# Designing a minibinder for a clostridial LuxR-family protein

The target is a LuxR-family regulatory protein from Clostridia, possibly just one domain of it. Its binding site spans several helices and adjoining loops, with a mix of nonpolar, polar and charged side chains.

Target sequence: MTRTEVLRKIKEKQREVAIQVAQEALKELGIEPGKLSVDETSSNVRRDVSDYEIGLLYFLGYSTYRIASRLGLSAAGVKYRLEKMGIYEYANDLTMYINGNTVE

The binder has 75 residues and meets the target with two helices.

Starting sequence: MKKEEKKELLKLLIKDIKKAAEEFIAQQNKIAKWAAKNGDKEEREIFEKINKKISEEIRKQEKKAIKAFKNYFLQ

A model of the two together, with the target as the first chain:
């Protein structure tokens, strides 16, 4: 098993654990996943879908496609909001680190 | 593999594992800082609690992985 394969498995485990812990914590708090949006939405903007929820799902390992599908948004819209939050760049930095250790 | 080569590989793997945990937690903390600026009080408290639990478990998994590799290389 190479260093690259070890790192890949570590990253997969990190995502699996984070998702599991988040789901268990929400369950303990009596909060259904996807219900962390703001207390009020009424107007023309997607105000019932909070940037907090998008960021949490992305951190938990959901692709922009799955986040968009789950929340009723476009994938481009999800990516745009992640970029505005500065989170999308950090995911790219992590990928570059892994690829730098695995140059084929 | 020579004993010295195994020890060096182990050192590199431990460094990789620690860096991966640090980077994961840093990304998560960035989301928490964003939420502190943009969420209401209830959302901030929920996310902070979840963030703490995730960070603790990521640290536990880091320590488990390091221990497993140390044991493997001692065989």

All structures and outcomes here are computed predictions, not measurements. Each candidate makes replacements in the incumbent, the best design so far, and is compared with it.

## Candidate 1: E23P + A65V

What happens with E23P in binder helix 1 and A65V in helix 2?

Result: Predicted affinity falls sharply, and the starting design remains the incumbent.

Binder E23 and A65 only graze target K11 and I10, respectively, yet the candidate cannot be placed reliably. Proline lacks the backbone hydrogen that a helix needs for bonding, so it may distort helix 1, though valine could also contribute.

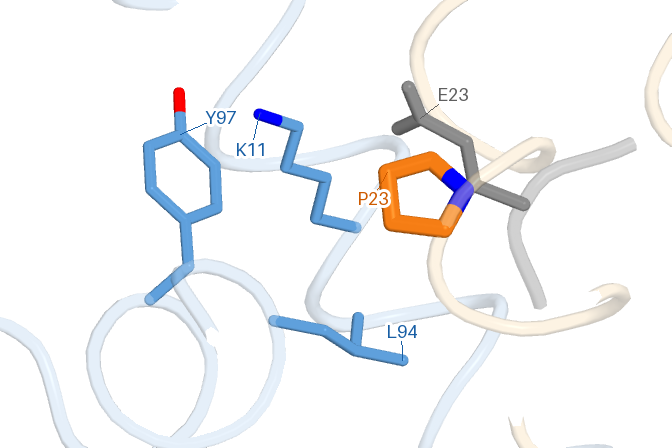
E23P beside target K11, L94 and Y97, with the old side chain gray, the new one orange and target residues blue. Each close-up shows one of several predicted models, with close polar atoms joined by dashes; only those that persist from model to model count as bonds in the text.

## Candidate 2: L13A + Q61M

How do L13A in helix 1 and Q61M in helix 2 fare?

Result: This is a poorer predicted binder and is set aside.

In the incumbent, L13 rests against target R3 and V6, and Q61 against target V17. The new binding arrangement is uncertain. Alanine probably gives up useful nonpolar surface, but its effect cannot be separated from methionine's.

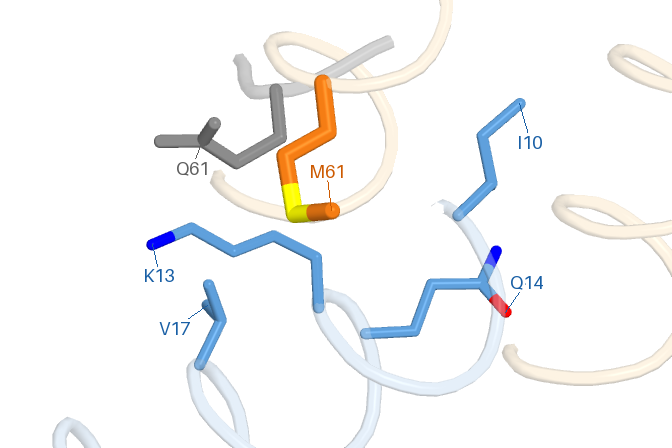
Q61M with target I10, K13, Q14 and V17.

## Candidate 3: D16K + A35G

What follows from D16K + A35G, both in helix 1?

Result: The pair is predicted to destabilize the complex greatly and is dropped.

Binder D16 forms a salt bridge with target R3, while A35 touches target Y52. No dependable pose emerges afterward. Lysine may repel the arginine, and flexible glycine may loosen the helix.

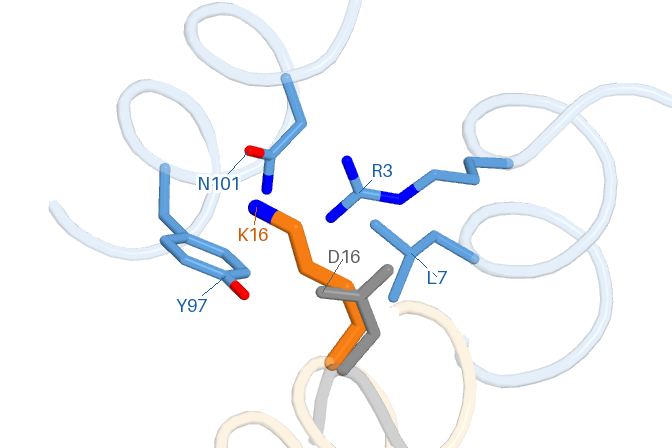
D16K, overlaid on the incumbent's pose, near target R3, L7, Y97 and N101.

## Candidate 4: I17M + I50V

Do I17M in helix 1 and I50V in helix 2 make a difference?

Result: Predicted affinity is about the same, so the incumbent stays.

Binder M17 meets target I10 as isoleucine does. The shorter V50 keeps target A22 but loses L26, and binder L9 leaves target R3. Retaining nonpolar character may explain the tolerance.

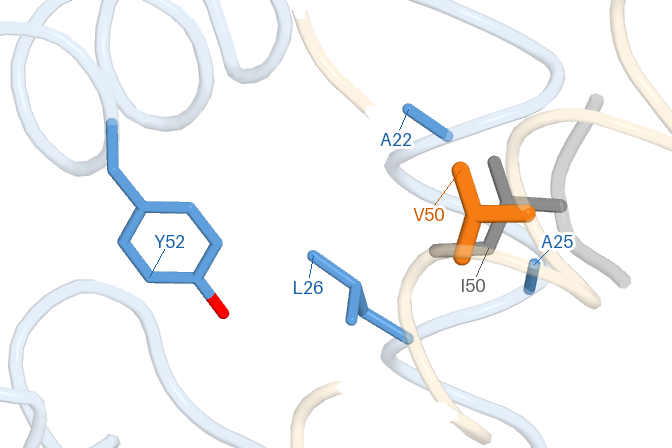
I50V among target A22, A25, L26 and Y52.

## Candidate 5: Q27H + K30R

What does Q27H + K30R do in helix 1?

Result: The complex's predicted stability hardly changes, and the pair is not adopted.

Binder position 27 still brushes target Y58 and I87, now also E89. Position 30 trades a faint touch on target G86 for I87 and E89. Such glancing contacts probably contribute little.

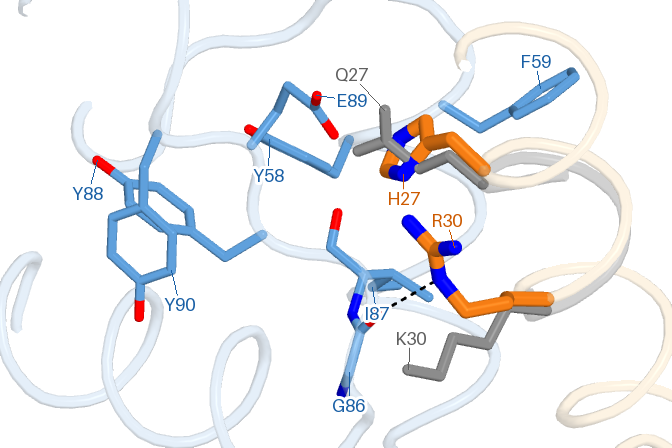
Q27H + K30R near target Y58, G86, I87 and E89.

## Candidate 6: W34Y

How does helix 1 respond to W34Y?

Result: Predicted affinity holds roughly level, and W34 is retained.

Tryptophan covers target D51, Y52 and M85, whereas the smaller tyrosine keeps only M85. The pose shifts, and binder I54 loses target F59. The contacts do not explain why these losses cost so little.

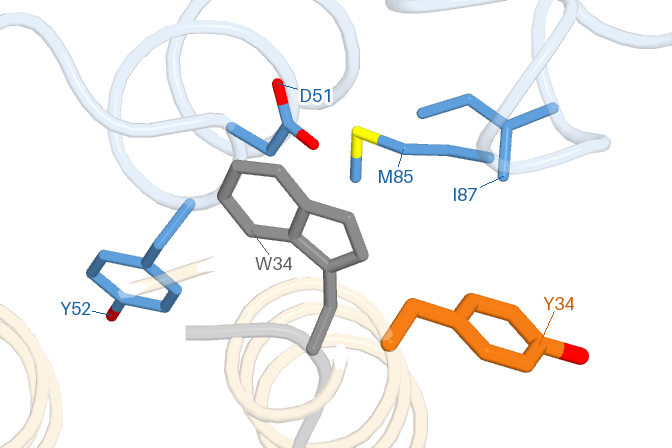
W34Y with target D51, Y52, M85 and I87.

## Candidate 7: Q27H + A35L

What comes of Q27H + A35L in helix 1?

Result: The pair is predicted to stabilize the complex, and this candidate becomes the incumbent.

Binder A35 reaches only target Y52, but leucine extends to G55, L56 and F59 as well. Binder H27 now lies against target Y58, E89 and N92 and hydrogen-bonds to the I87 backbone. Binder Q28 trades packing against target F59 for a hydrogen bond to its backbone.

Leucine plausibly buries a hydrophobic patch that alanine leaves open. Histidine also engages more closely than in candidate 5, however, so neither earns sole credit.

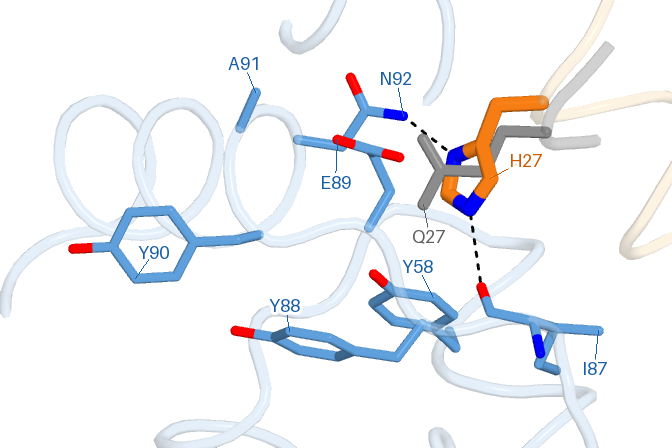
Q27H beside target Y58, I87, E89 and N92.

## Candidate 8: F69H

What is the effect of F69H, near the end of helix 2?

Result: It gives a comparable predicted binder, leaving the incumbent in place.

Phenylalanine sits against target V6, which the more polar histidine only skims. This peripheral contact appears to matter little.

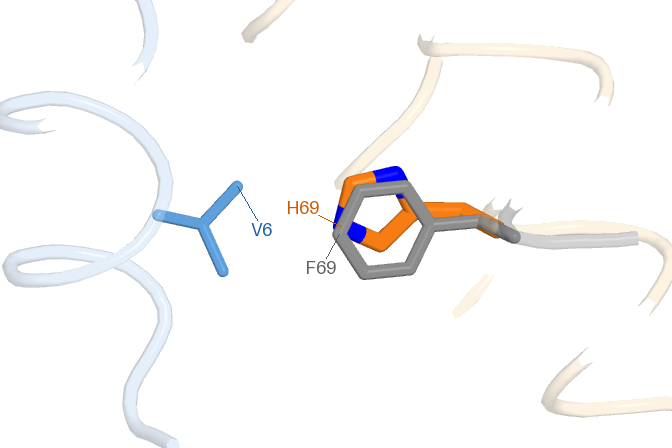
F69H next to target V6.

## Candidate 9: L12F + F24G

How does L12F + F24G play out in helix 1?

Result: Predicted affinity falls steeply, and neither replacement is kept.

Binder position 12 still meets target R3. Position 24 loses its hold on target Q14 and A18, and binder Q28 loses its hydrogen bond to target F59. A new salt bridge from binder E23 to target K11 does not compensate. Removing the aromatic ring is the likelier cause, though it is not tested alone.

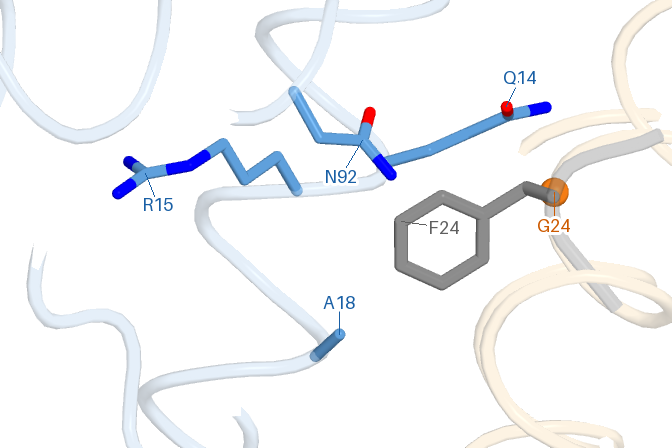
F24G with target Q14, R15, A18 and N92.

## Candidate 10: F24W + L35E

What if helix 1 carries F24W + L35E?

Result: A much poorer predicted binder emerges, and the incumbent stands.

Binder F24 lies on target Q14 and A18, and L35 on the patch around target L56 and F59. The new contacts cannot be assigned with confidence. Burying glutamate's charge there would probably be costly, and tryptophan may be too bulky for its site.

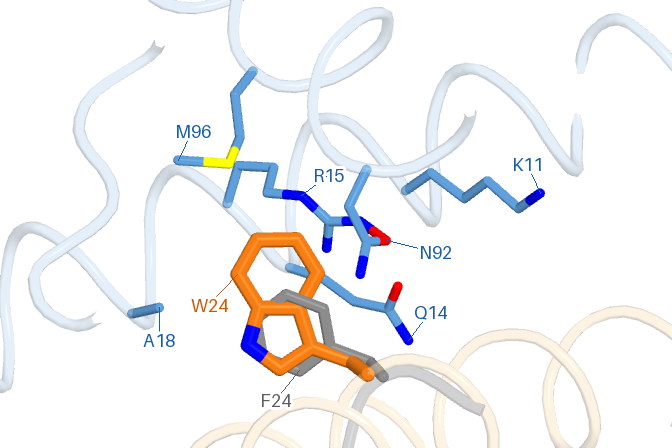
F24W, superimposed on the incumbent's pose, near target Q14, R15 and A18.

## Candidate 11: Q28K + K30R

Where does Q28K + K30R in helix 1 take the design?

Result: Predicted affinity rises, and both replacements join Q27H + A35L in the incumbent.

Binder K28 preserves the hydrogen bond to the target F59 backbone and adds packing against that residue. Lysine may suit this spot because its long nonpolar stem ends in a hydrogen-bond donor. Binder R30 only grazes target G86 and I87, whereas K30 rests on I87. The contacts point toward Q28K without isolating it.

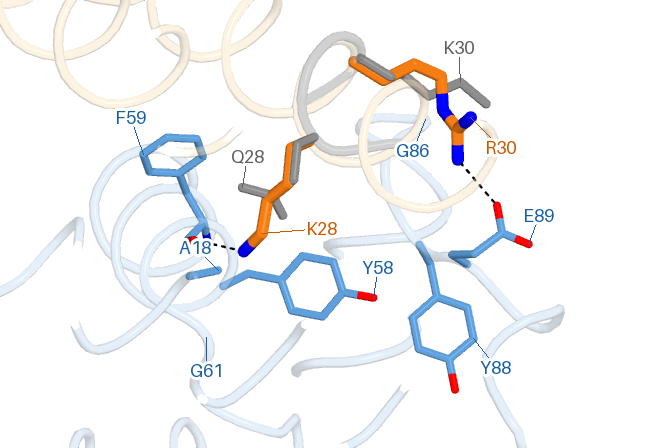
Q28K + K30R near target Y58, F59, G86 and E89.

## Candidate 12: K53R

Does K53R in helix 2 alter the prediction?

Result: Modelled stability is essentially unchanged, so K53 stays.

Lysine touches target A25 and forms a salt bridge with target E28. Arginine gives these up and merely brushes target V21, suggesting that the salt bridge adds little.

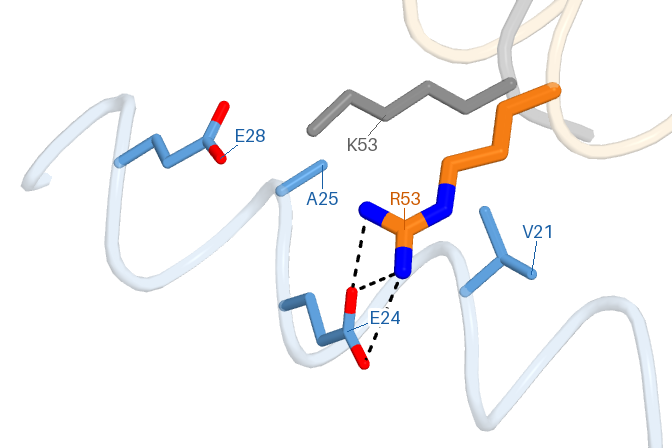
K53R with target V21, E24, A25 and E28.

## Candidate 13: K28E

What does the charge reversal K28E do in helix 1?

Result: It is predicted to destabilize the complex, and lysine is retained.

Glutamate still touches target F59 but loses the hydrogen bond to its backbone, as expected for a side chain that cannot donate to a carbonyl. Binder H27 also loses its bond to target I87, and binder F24 leaves target R15. This single replacement suggests that position 28 benefits from a donor, a positive charge or both.

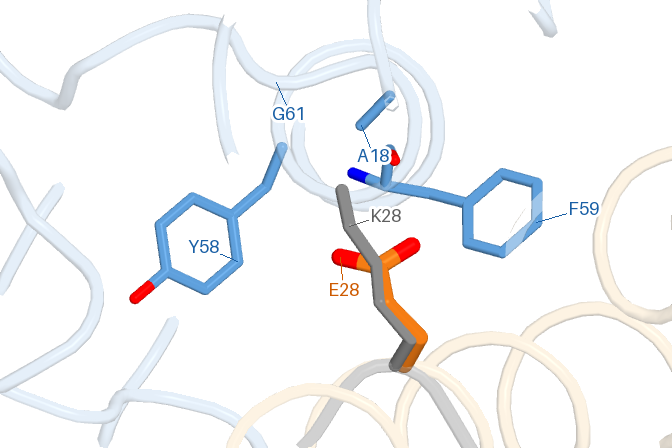
K28E beside target A18, Y58, F59 and G61.

## Candidate 14: K3R

How does K3R, at the start of helix 1, compare?

Result: Predicted affinity scarcely moves, and the incumbent is unchanged.

Neither side chain makes lasting contact with the target, which fits the outcome. Elsewhere, binder F47 picks up target F59 without evident benefit.

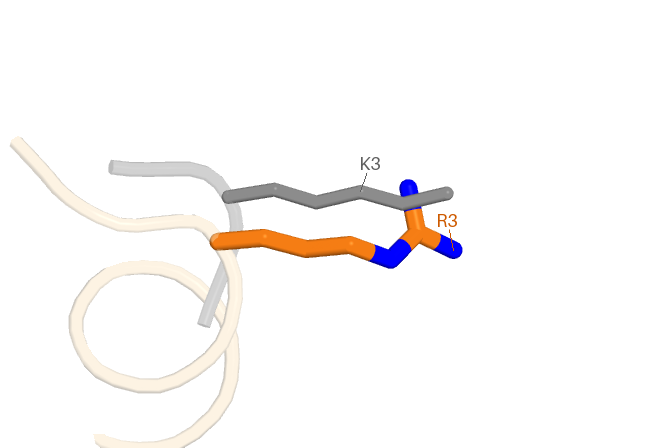
K3R on the binder, with no target residue near enough to draw.

## Candidate 15: K19N + K53R

What happens when K19N in helix 1 accompanies K53R in helix 2?

Result: This is a similar predicted binder and is not carried forward.

Binder position 19 has no settled target partner before or after. Binder R53 loses target A25 but this time keeps the salt bridge to target E28. Alongside candidate 12, this suggests that the bridge is optional.

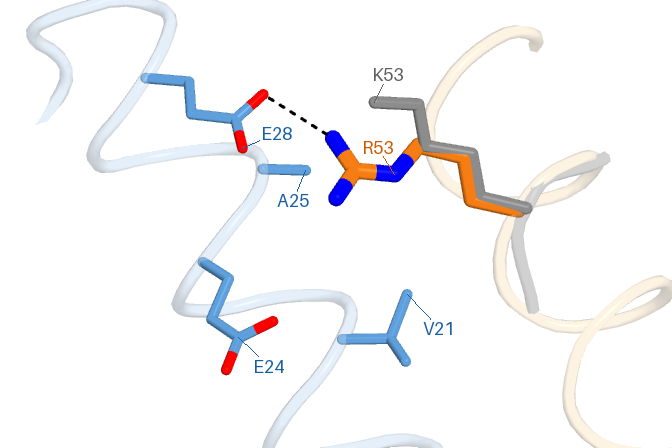
K53R near target V21, E24, A25 and E28.

## Candidate 16: A21V + I46V

How do A21V in helix 1 and I46V in helix 2 perform?

Result: Predicted affinity falls, so the pair is discarded.

Binder position 21 still skims target Q14, and position 46 still meets target L29 and I31. Elsewhere, binder F24 loses target R15 and binder Q61 loses target V17, while binder F47 and I58 gain contacts. These mixed changes offer no clear explanation.

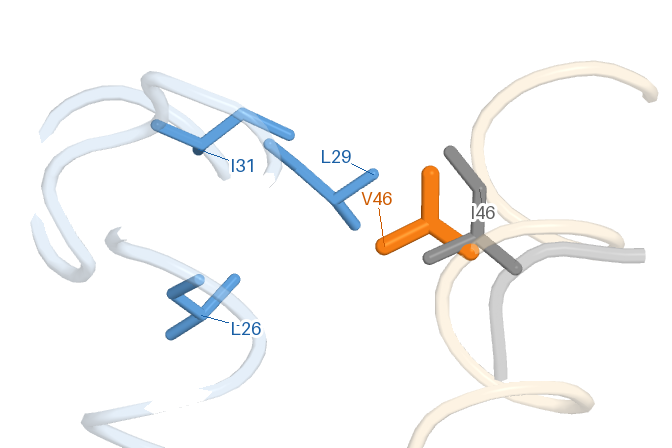
I46V with target L26, L29 and I31.

## Candidate 17: F24S + H27L

What does F24S + H27L bring to helix 1?

Result: The complex is predicted to be strongly destabilized, and the incumbent holds.

Binder F24 covers target Q14, R15 and A18, while H27 contacts target Y58 and E89 and bonds to the I87 backbone. The candidate's placement is unreliable. Serine offers little packing surface and leucine's side chain cannot hydrogen-bond, so either could be responsible.

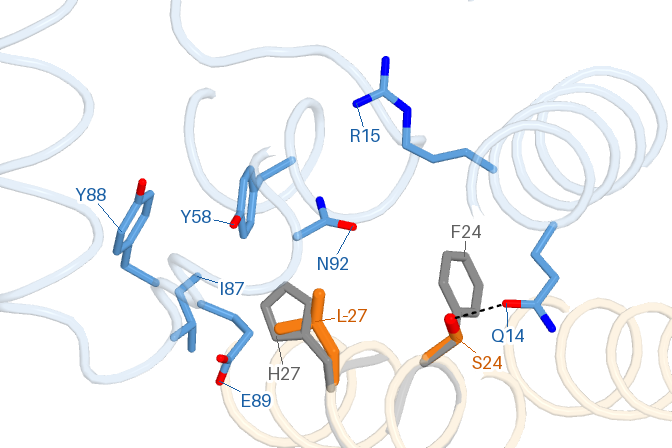
F24S + H27L near target Q14, R15, Y58, I87 and E89.

## Candidate 18: F47V

What follows from F47V in helix 2?

Result: This is a better predicted binder, and V47 enters the incumbent.

Phenylalanine lies against target Y52 and L56, whereas valine settles on target F59. Binder E43 also loses a hydrogen bond to target Y52. The gain belongs to F47V alone, though the contacts do not fully explain it. A compact side chain may fit better beside binder L35, which occupies the same patch.

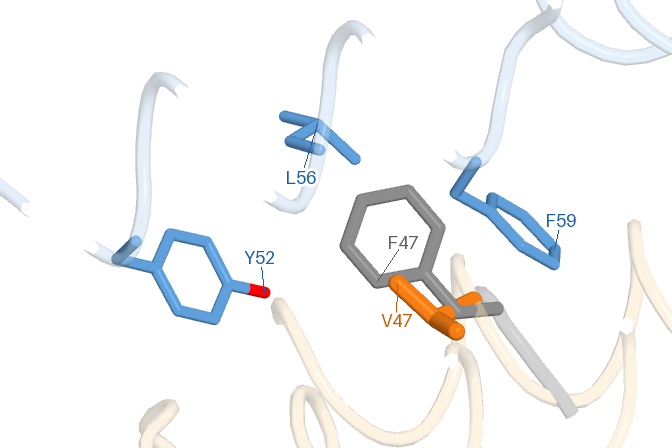
F47V among target Y52, L56 and F59.

## Candidate 19: I54W

What is the effect of I54W in helix 2?

Result: Predicted affinity falls by a large margin, and I54 stays.

Tryptophan keeps isoleucine's contacts with target A18 and V21, adds F59 and L60, and hydrogen-bonds to the A18 backbone. Yet binder F24, K28 and I50 lose packing against target R15, F59 and A22, respectively. The large ring may wedge its neighbors away, outweighing its own added contacts.

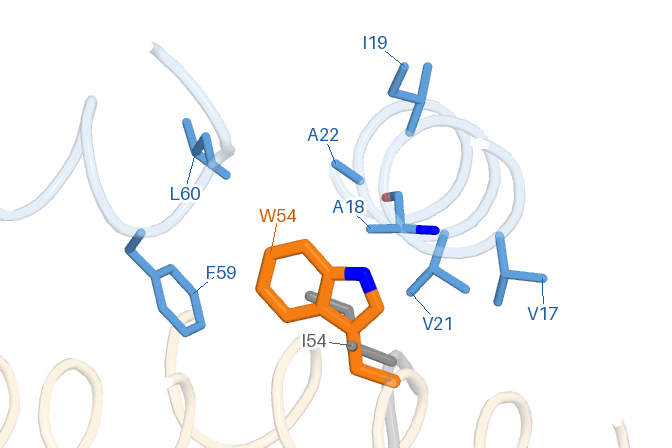
I54W with target A18, V21, A22, F59 and L60.

## The design with Q27H + Q28K + K30R + A35L + F47V

Candidate 18 is the best overall. It is a far better predicted binder than the starting design, and its interface is modelled with confidence.

Final sequence: MKKEEKKELLKLLIKDIKKAAEEFIAHKNRIAKWLAKNGDKEEREIVEKINKKISEEIRKQEKKAIKAFKNYFLQ

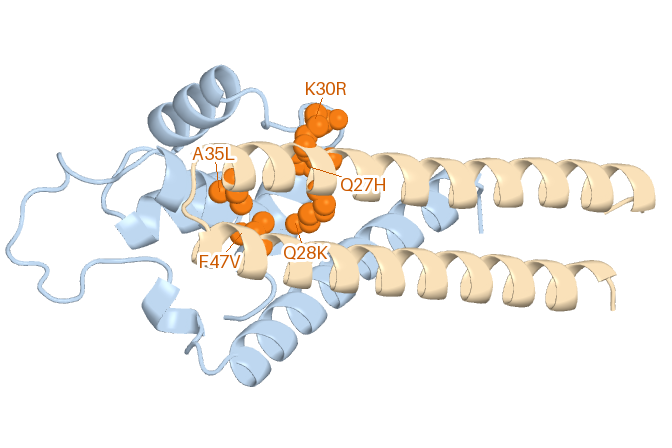
The whole final complex, with the target pale blue, the binder pale orange and side chains that differ from the start as orange spheres.

## What this target wants from a binder

The predictions favor well-fitted nonpolar side chains around target Y52, L56 and F59: leucine at binder position 35 and compact valine at 47, alongside binder I31, W34 and I50. Near target A18, they favor keeping binder F24 and I54. Every candidate replacing F24 fares much worse, although each carries a second replacement.

Beside this patch, the predictions favor hydrogen bonds to the target backbone, from binder H27 to target I87 and from binder K28 to target F59. Binder D16 and R30 form salt bridges with target R3 and E89 in the final model, and binder L13 covers target R3 and V6, but their individual value is untested. Binder positions 3, 34, 53 and 69 each tolerate the replacement tried.

The clearest things to avoid are glutamate at binder position 28 and tryptophan at 54. Paired replacements also caution against proline or glycine within helix 1, positive charge at 16 and negative charge at 35. Overall, predicted affinity follows how well side chains fit together more closely than how many contacts they make.